Refining a helical minibinder against a colicin D immunity protein domain

The starting design is a 94-residue minibinder that lays two of its helices against a colicin D immunity protein domain-containing protein. Every structure and binding effect described here is computed, and none is measured.

Target sequence: MNQEKVKRILLGQIREYLDGEITKEEYEAMAEPFYSQYCHLIIETSFYKIFSETIPDCCIINVDEPGNEIEKERDFRKILTETYIRLKEVL

Starting design: MKEEIKELIKEIKELIKEVKELLKEFKKLVEKNPEMKGILRHIEQVLSNFNFDEDYEDLGEEDLKEVVLKNKAVIFEHEKLIKRLKKYIKRLKQ

Here is the predicted structure of the unmutated complex.
Amino acid sequence: MNQEKVKRILLGQIREYLDGEITKEEYEAMAEPFYSQYCHLIIETSFYKIFSETIPDCCIINVDEPGNEIEKERDFRKILTETYIRLKEVL
Amino acid sequence: MKEEIKELIKEIKELIKEVKELLKEFKKLVEKNPEMKGILRHIEQVLSNFNFDEDYEDLGEEDLKEVVLKNKAVIFEHEKLIKRLKKYIKRLKQ
Repeated sequence: MNQEKVKRILLGQIREYLDGEITKEEYEAMAEPFYSQYCHLIIETSFYKIFSETIPDCCIINVDEPGNEIEKERDFRKILTETYIRLKEVL
Repeated sequence: MKEEIKELIKEIKELIKEVKELLKEFKKLVEKNPEMKGILRHIEQVLSNFNFDEDYEDLGEEDLKEVVLKNKAVIFEHEKLIKRLKKYIKRLKQ
């Protein structure tokens, strides 16, 4: 596992959600262990800064917190779409 | 490099102590606020996934560099977790 591969896998996981292949709950369950195991390989990059400031809090708020499921899905999708674009720009 | 790792481990241990104290308080609040059980489960899962190595004395230079990065990541993620726990504790005590 190397820095480039970690970045591509994290982007691919976001893409799977955005493409409707997995739910937001499945995304969180898959991505969190991978991020925890490998984020050190990207810690000194702009990619990590963008991802770490955005995705973990987004998951907590829109997957784990109670609330309106329609609003949570809309907000989760919006943030992941925006974050995906930002991450590709620093890849 | 070994001295840097020693200082990082010391900081990690202090952060883990604070997380455990906050988590104990958060668990009590979740008992009274069961809608927050999902958040508690998530936090406990994150903690179980961020482990650090204390055995570094026999490692080569490239392995020591990776230990430095792993320990820095553990620090960053525990600091974020502390902020989250404090926010939830404050919210639930209102």

The binder's second helix and neighboring loops meet a largely acidic stretch of the target. Binder H42 hydrogen bonds to target E28 and D64, binder N49 hydrogen bonds to target E32, and binder F50 rests against target Y35, S36 and C39. The third helix runs from target H40, past Y48 and S52, to D57, I60 and E65. Along it, binder E77 hydrogen bonds to target Y35 and Y48, while binder R84 and R91 form salt bridges with target D57 and E65, respectively. Each candidate is made from the current lead, initially this design, and compared with it.

The binder with R84Q is a weaker predicted hit than the current lead. Arginine in the third helix both pairs with target D57 and lies against target I60. Glutamine keeps the contact with I60 but is shorter and uncharged, so the salt bridge disappears. That loss is the likeliest cause, although binder H42 and F76 also give up some packing. The edit is dropped.

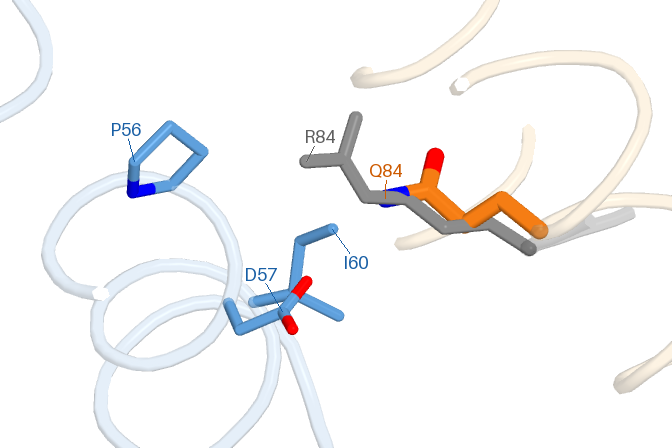
R84Q is shown with target P56, D57 and I60, with the old side chain in gray, the new one in orange and target residues in blue. Only one of the repeated predictions is pictured each time, with dashes for its possible hydrogen bonds; the text goes by what most predictions agree on, which may be fewer bonds.

For binding to the target, G38S+N49S+E77K+R91V is predicted to be highly detrimental. The candidate has no reliable placement, so only the old contacts offer clues. Binder G38 merely grazes target D64, but N49 bonds to target E32, E77 to target Y35 and Y48, and R91 to target E65. Lysine cannot accept hydrogen bonds as glutamate does, and valine cannot form a salt bridge. Any of these changes could contribute, and none is kept.

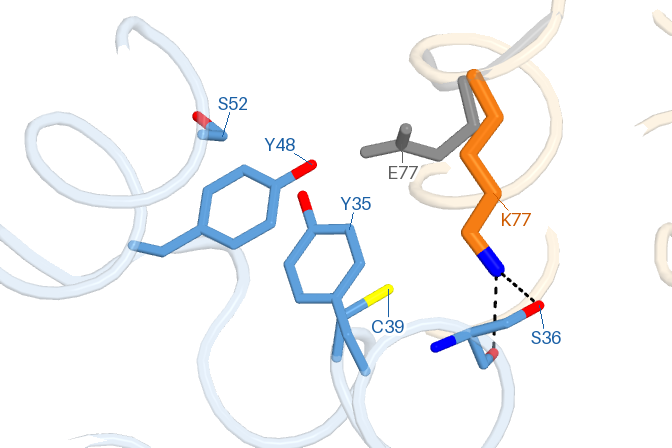
E77K is shown with target Y35, S36, C39, Y48 and S52.

For E77D+R84H, predicted binding is much lower, and the pose is again uncertain. Both edits shorten side chains on the third helix. Aspartate retains the charge of binder E77 but may not reach the two target tyrosines, while histidine, mostly neutral, is a poor substitute for arginine opposite target D57. The two effects cannot be separated, and the current lead stands.

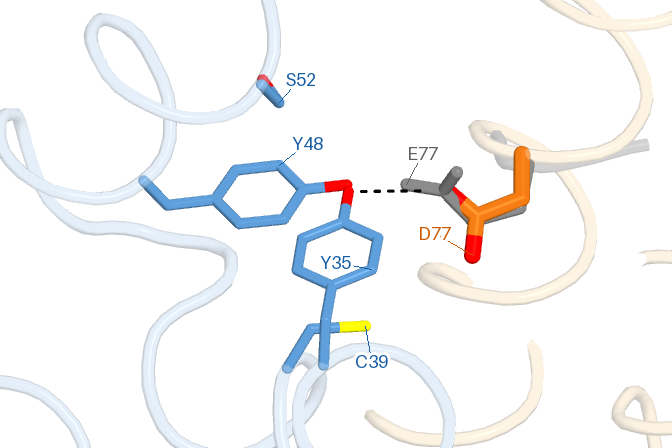
E77D is shown with target Y35, C39, Y48 and S52.

The predicted verdict on M36W+N49I is that binding worsens greatly. In the loop before the binder's second helix, M36 has no consistent target contact, and tryptophan only brushes target E65. Isoleucine at binder position 49 gives up the hydrogen bond to target E32 and scarcely reaches target S36. Binder H42 also loses its hold on target E28, though binder K80 gains a bond to target Y35. Losing polar contacts along the second helix may explain the result. Both edits are discarded.

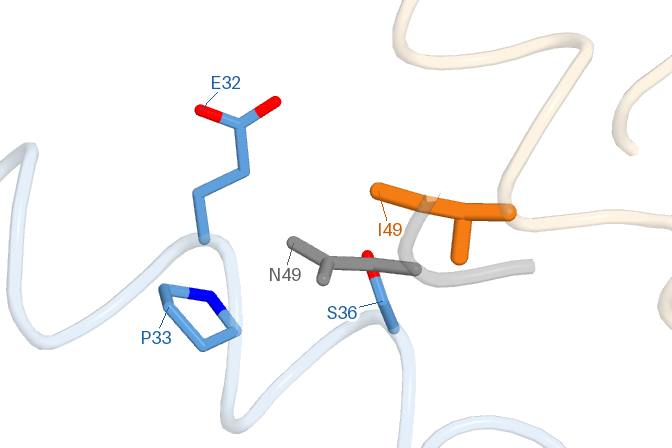
N49I is shown with target E32, P33 and S36.

The N49G+K70E+K80F+R91E variant is predicted to bind far worse than the current lead and has no trustworthy pose. Glycine removes the binder side chain that bonds to target E32, and phenylalanine cannot reproduce the hydrogen bonds from binder K80 to target S52. Binder K70, which lies against target H40, and R91, which pairs with target E65, both reverse charge. Repulsion from an acidic target is plausible, but no single edit can be blamed, and the set is dropped.

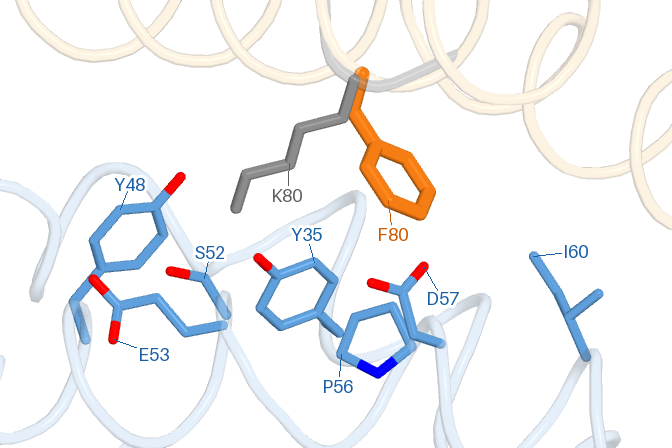
K80F is shown with target Y35, Y48, S52, E53, P56, D57 and I60, with the variant laid onto the earlier design's pose.

The bottom line on F50Y is much poorer predicted binding. Binder F50, in the loop after the second helix, nestles against target Y35, S36 and C39. Tyrosine adds only a hydroxyl, yet the complex can no longer be modelled with confidence. The site may lack room for a longer ring or a partner for its polar tip. Phenylalanine stays.

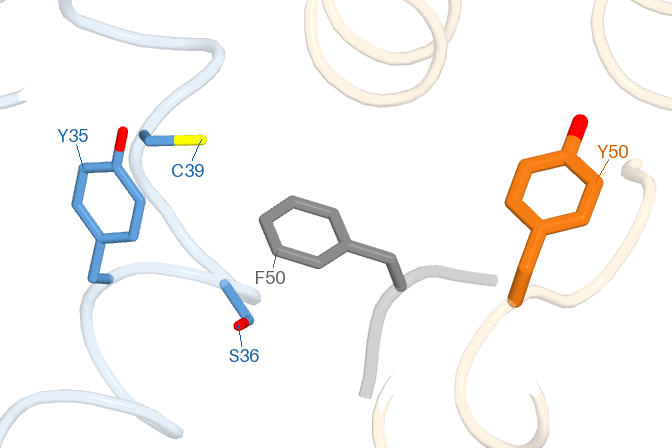
F50Y is shown with target Y35, S36 and C39, with the variant laid onto the earlier design's pose.

The binder with A73L+E77K is a far weaker predicted hit than the current lead, with no dependable pose. Binder A73 sits against target H40, where a leucine could crowd the interface. One helical turn along, lysine replaces the carboxylate that accepts hydrogen bonds from target Y35 and Y48. Either edit could be responsible, and neither is retained.

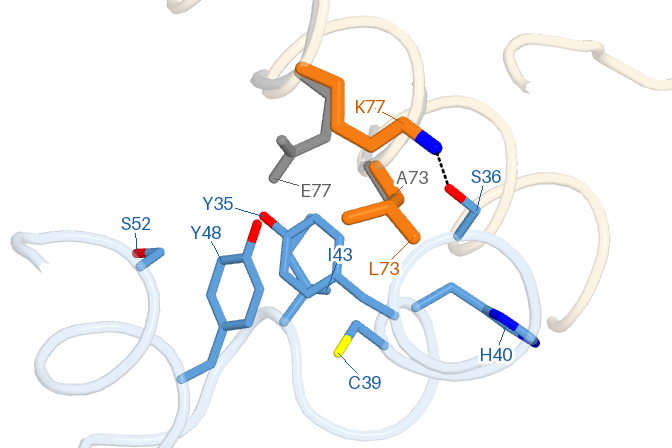
A73L and E77K are shown with target Y35, S36, C39, H40, I43, Y48 and S52.

For binding to the target, K80L is predicted to be neutral. Lysine in the third helix hydrogen bonds to the side chain and backbone of target S52, whereas leucine simply leans against that residue. Binder H42 also loses contacts with target E28 and D64. The lysine's bonds therefore seem dispensable, perhaps because water competes well for them. With no advantage to the edit, the current lead keeps K80.

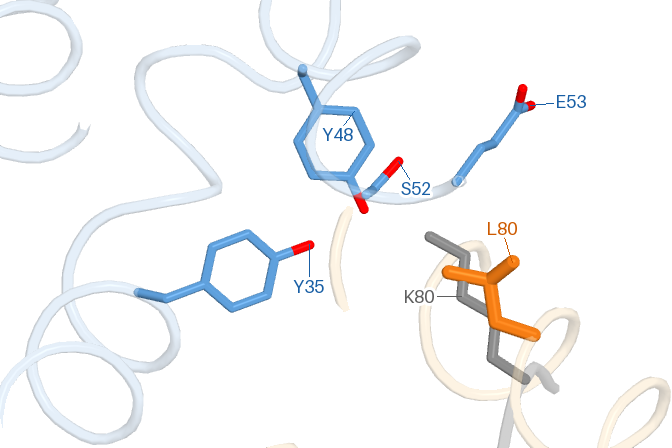
K80L is shown with target Y35, Y48, S52 and E53.

For M36I+H42N+V46K+A73N, predicted binding is far lower, and no convincing pose emerges. Binder M36 has little to lose at the interface, but H42 spans target E28, I60 and D64, a reach that asparagine may not match. Binder V46 and A73, small nonpolar residues against target E32 and H40, both become larger and polar. The individual effects are unresolved, and the candidate is set aside.

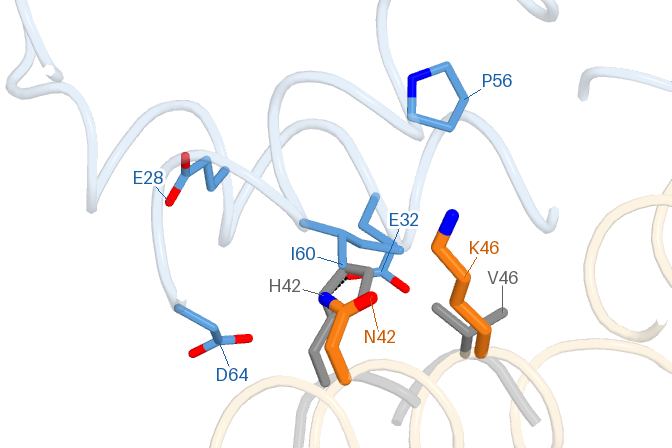
H42N and V46K are shown with target E28, E32, P56, I60 and D64.

The predicted verdict on M36Y is that binding improves. Where methionine makes no lasting contact, tyrosine reaches from the binder loop to lie against target P66. Aromatic rings stack well on proline, and this added surface probably accounts for the gain, even though binder H42 loses its bond to target D64 and binder F76 leaves target I43. The candidate becomes the current lead.

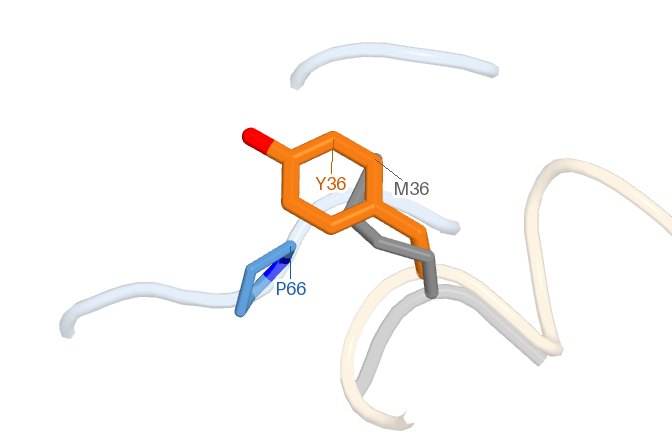
M36Y is shown with target P66.

The N49M+F50L+E77Y+Y88T variant is predicted to bind much worse than the current lead, and its placement is uncertain. Methionine cannot replace the bond from binder N49 to target E32, and a bulky tyrosine supplants the binder carboxylate that engages target Y35 and Y48. Binder F50 and Y88 both lose their rings, the latter where it covers target I60 and bonds to target E65. The cost cannot be apportioned, and the current lead is unchanged.

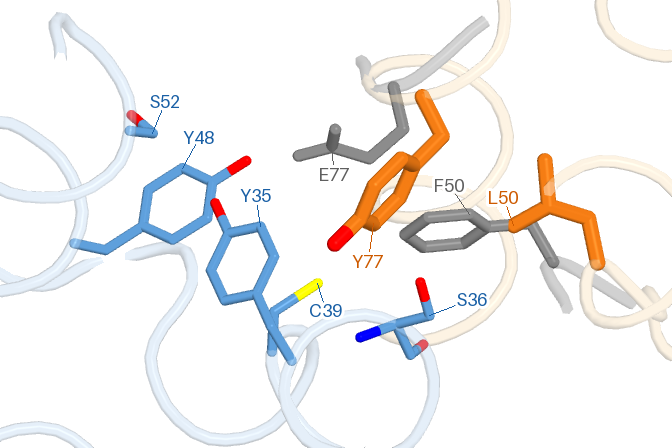
E77Y and F50L are shown with target Y35, S36, C39, Y48 and S52.

The bottom line on Q45R+F76S is improved predicted binding. On the second helix, glutamine hardly meets target E32, whereas arginine lies along it and forms a salt bridge. On the third, serine preserves the phenylalanine's contact with target Y48 and adds a hydrogen bond. Binder N49 now bonds to target S36 and binder L69 meets target I43, while binder H42 and V46 lose some packing. Both new side chains suit their partners, so the credit belongs to the pair, which is carried into the current lead.

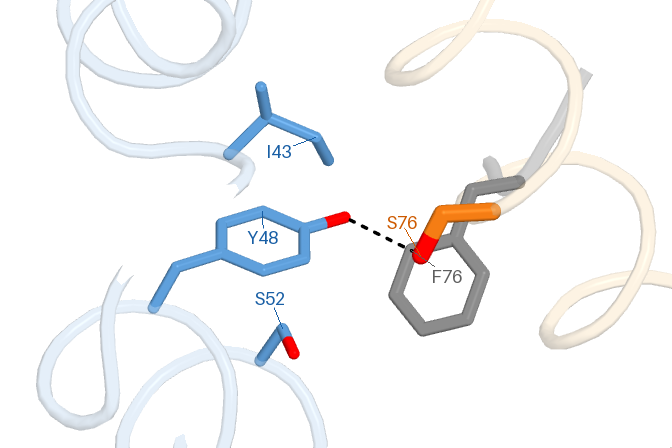
F76S is shown with target I43, Y48 and S52.

The binder with K80R is predicted to be a comparable hit to the current lead. Lysine contacts target S52 and E53, while arginine turns toward target P56 and forms a salt bridge with target D57. Binder H42 regains hydrogen bonds, but binder E77 loses its bond to target Y48 and binder N49 its bond to target S36. The gains and losses appear to cancel, and lysine stays.

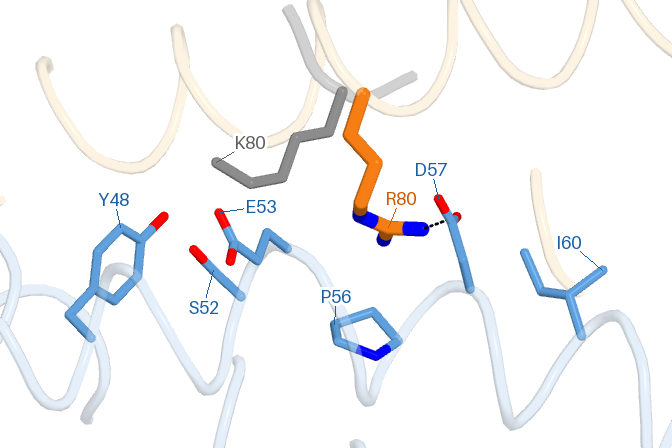
K80R is shown with target Y48, S52, E53, P56, D57 and I60.

For binding to the target, K72H+E77S is predicted to be strongly detrimental. In the current lead, binder K72 forms a salt bridge with target E44, but histidine only skims target I43. Serine at binder position 77 loses touch with the target, giving up the bonds to Y35 and Y48. Contacts regained by binder H42 evidently do not compensate. Each edit removes a polar link from the third helix, so both may matter, and both are dropped.

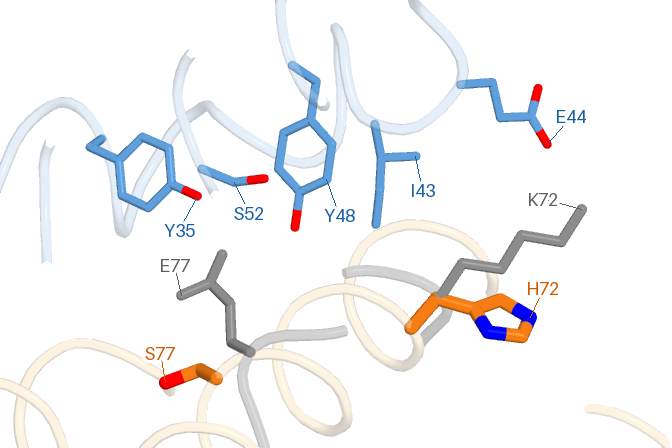
E77S and K72H are shown with target Y35, I43, E44, Y48 and S52.

For F50L, predicted binding is steady. Leucine only brushes target S36, where phenylalanine covers target Y35, S36 and C39. The second helix rearranges its contacts, with binder N49 returning from target S36 to E32 and binder V46 settling against E32, which may offset the loss. Taken with F50Y, this suggests that the site accepts a smaller nonpolar side chain more readily than a longer, polar-tipped one. The current lead keeps F50.

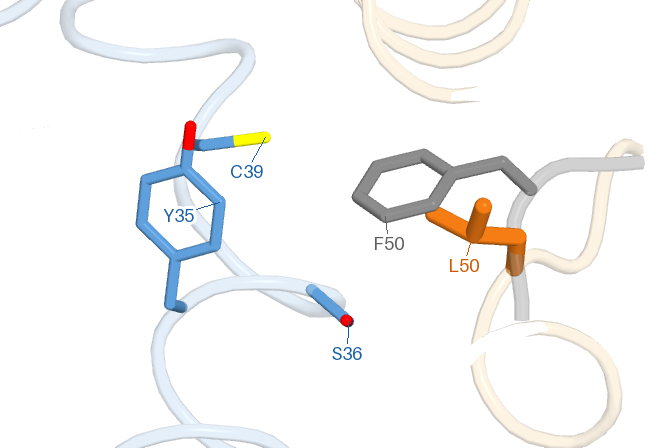
F50L is shown with target Y35, S36 and C39.

The predicted verdict on H42F+H78Y+K86R+R91K is that binding holds steady. In the current lead, binder H42 rests on target I60, and phenylalanine does the same. Lysine at binder position 91 preserves the salt bridge to target E65, while binder positions 78 and 86 make no regular target contact before or after. The similar outcome fits these conserved roles, and the edits are not adopted.

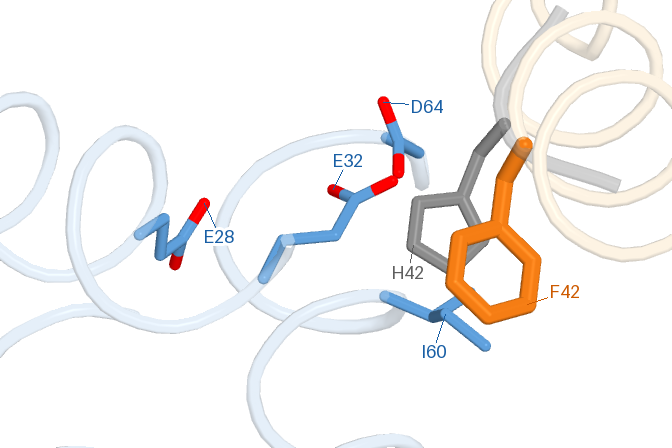
H42F is shown with target E28, E32, I60 and D64.

The E66Q variant is predicted to bind about as well as the current lead. Glutamate, early in the binder's third helix, hydrogen bonds to target H40, whereas glutamine makes only glancing contact with target H40 and L41. Binder L69 also slips off target E44. These contacts at the rim of the interface apparently contribute little, and the edit is not taken up.

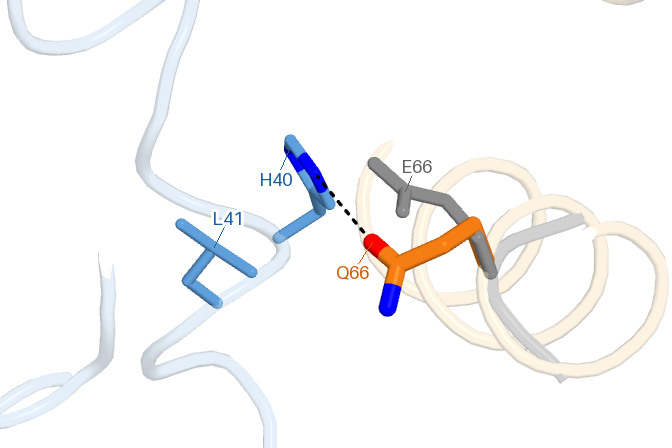
E66Q is shown with target H40 and L41.

The bottom line on I39V+V46T+E66D+I75V is improved predicted binding. Binder V39 touches target I60, D64 and E65 just as isoleucine does, and T46, like valine, barely meets target E32. Binder D66 keeps the hydrogen bond to target H40, and position 75 remains without a stable target contact. The clearest change is at unedited binder H42, which recovers its bonds to target E28 and D64. Slightly smaller side chains may let the helices seat better, but no edit is tested alone. All four enter the current lead.

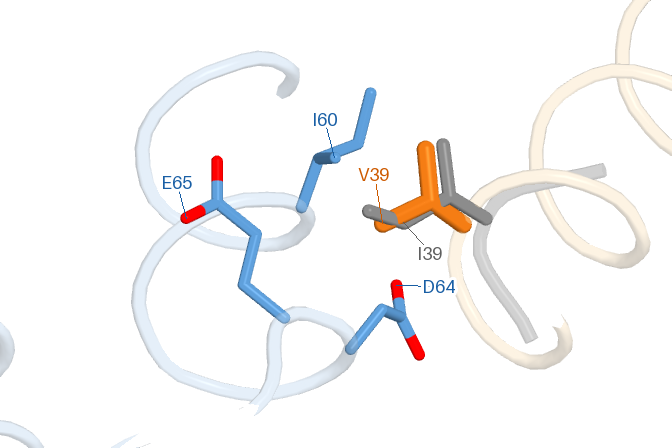
I39V is shown with target I60, D64 and E65.

The binder with Y36L is predicted to be a comparable hit to the current lead. Tyrosine lies against target E65 and P66, while leucine barely reaches them, and binder H42 loses some contact with target E28. The contacts do not explain the even outcome, given the earlier gain from M36Y, although the surrounding design has since changed. Tyrosine stays.

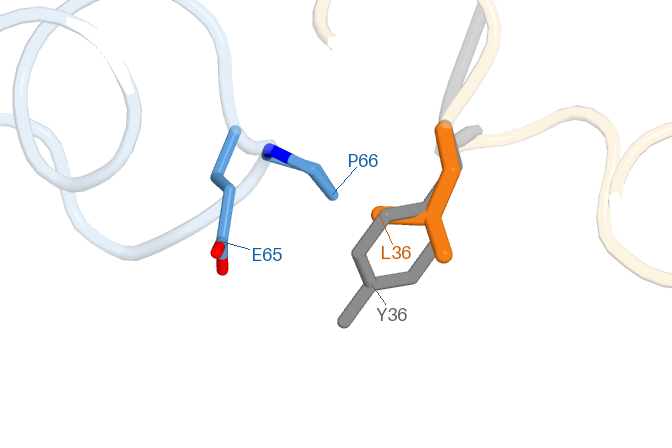
Y36L is shown with target E65 and P66.

The best design overall carries M36Y+I39V+Q45R+V46T+E66D+I75V+F76S. It is predicted to bind far better than the starting design, and its interface is modelled with confidence.

Final design: MKEEIKELIKEIKELIKEVKELLKEFKKLVEKNPEYKGVLRHIERTLSNFNFDEDYEDLGEEDLKDVVLKNKAVVSEHEKLIKRLKKYIKRLKQ

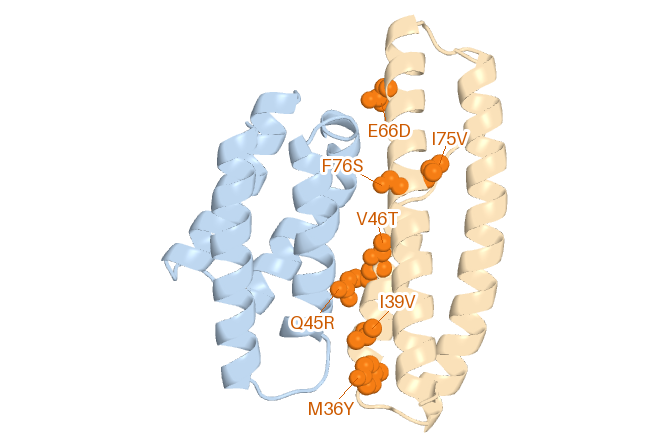
The whole final complex is shown with the target in pale blue, the binder in pale orange and the side chains that differ from the start as orange spheres.

The predictions favor a binder that meets this target's acidic residues with positive charges. Binder R84 opposite target D57 has the most direct support, joined by R45 opposite target E32, K72 opposite target E44, and arginine or lysine at position 91 opposite target E65. They also favor a glutamate at binder position 77 that reaches target Y35 and Y48, and an asparagine at position 49 near target E32 and S36. Every candidate altering either fares far worse in prediction, though always with other edits present.

Around these polar links, the favored design places a nonpolar side chain no larger than phenylalanine at binder position 50, a small alanine at position 73 against target H40, and a serine at position 76 beside target Y48. Binder V39, H42 and Y88 cover target I60 and its acidic neighbors. Tyrosine at binder position 36 adds contact with target P66, although leucine serves comparably in the final design, and positions 66 and 80 also tolerate some variation. The predictions argue against removing the charge at binder position 84 or adding a hydroxyl to F50 and, less directly, against shortening or reversing the charge of E77 or turning acidic side chains toward the target's own.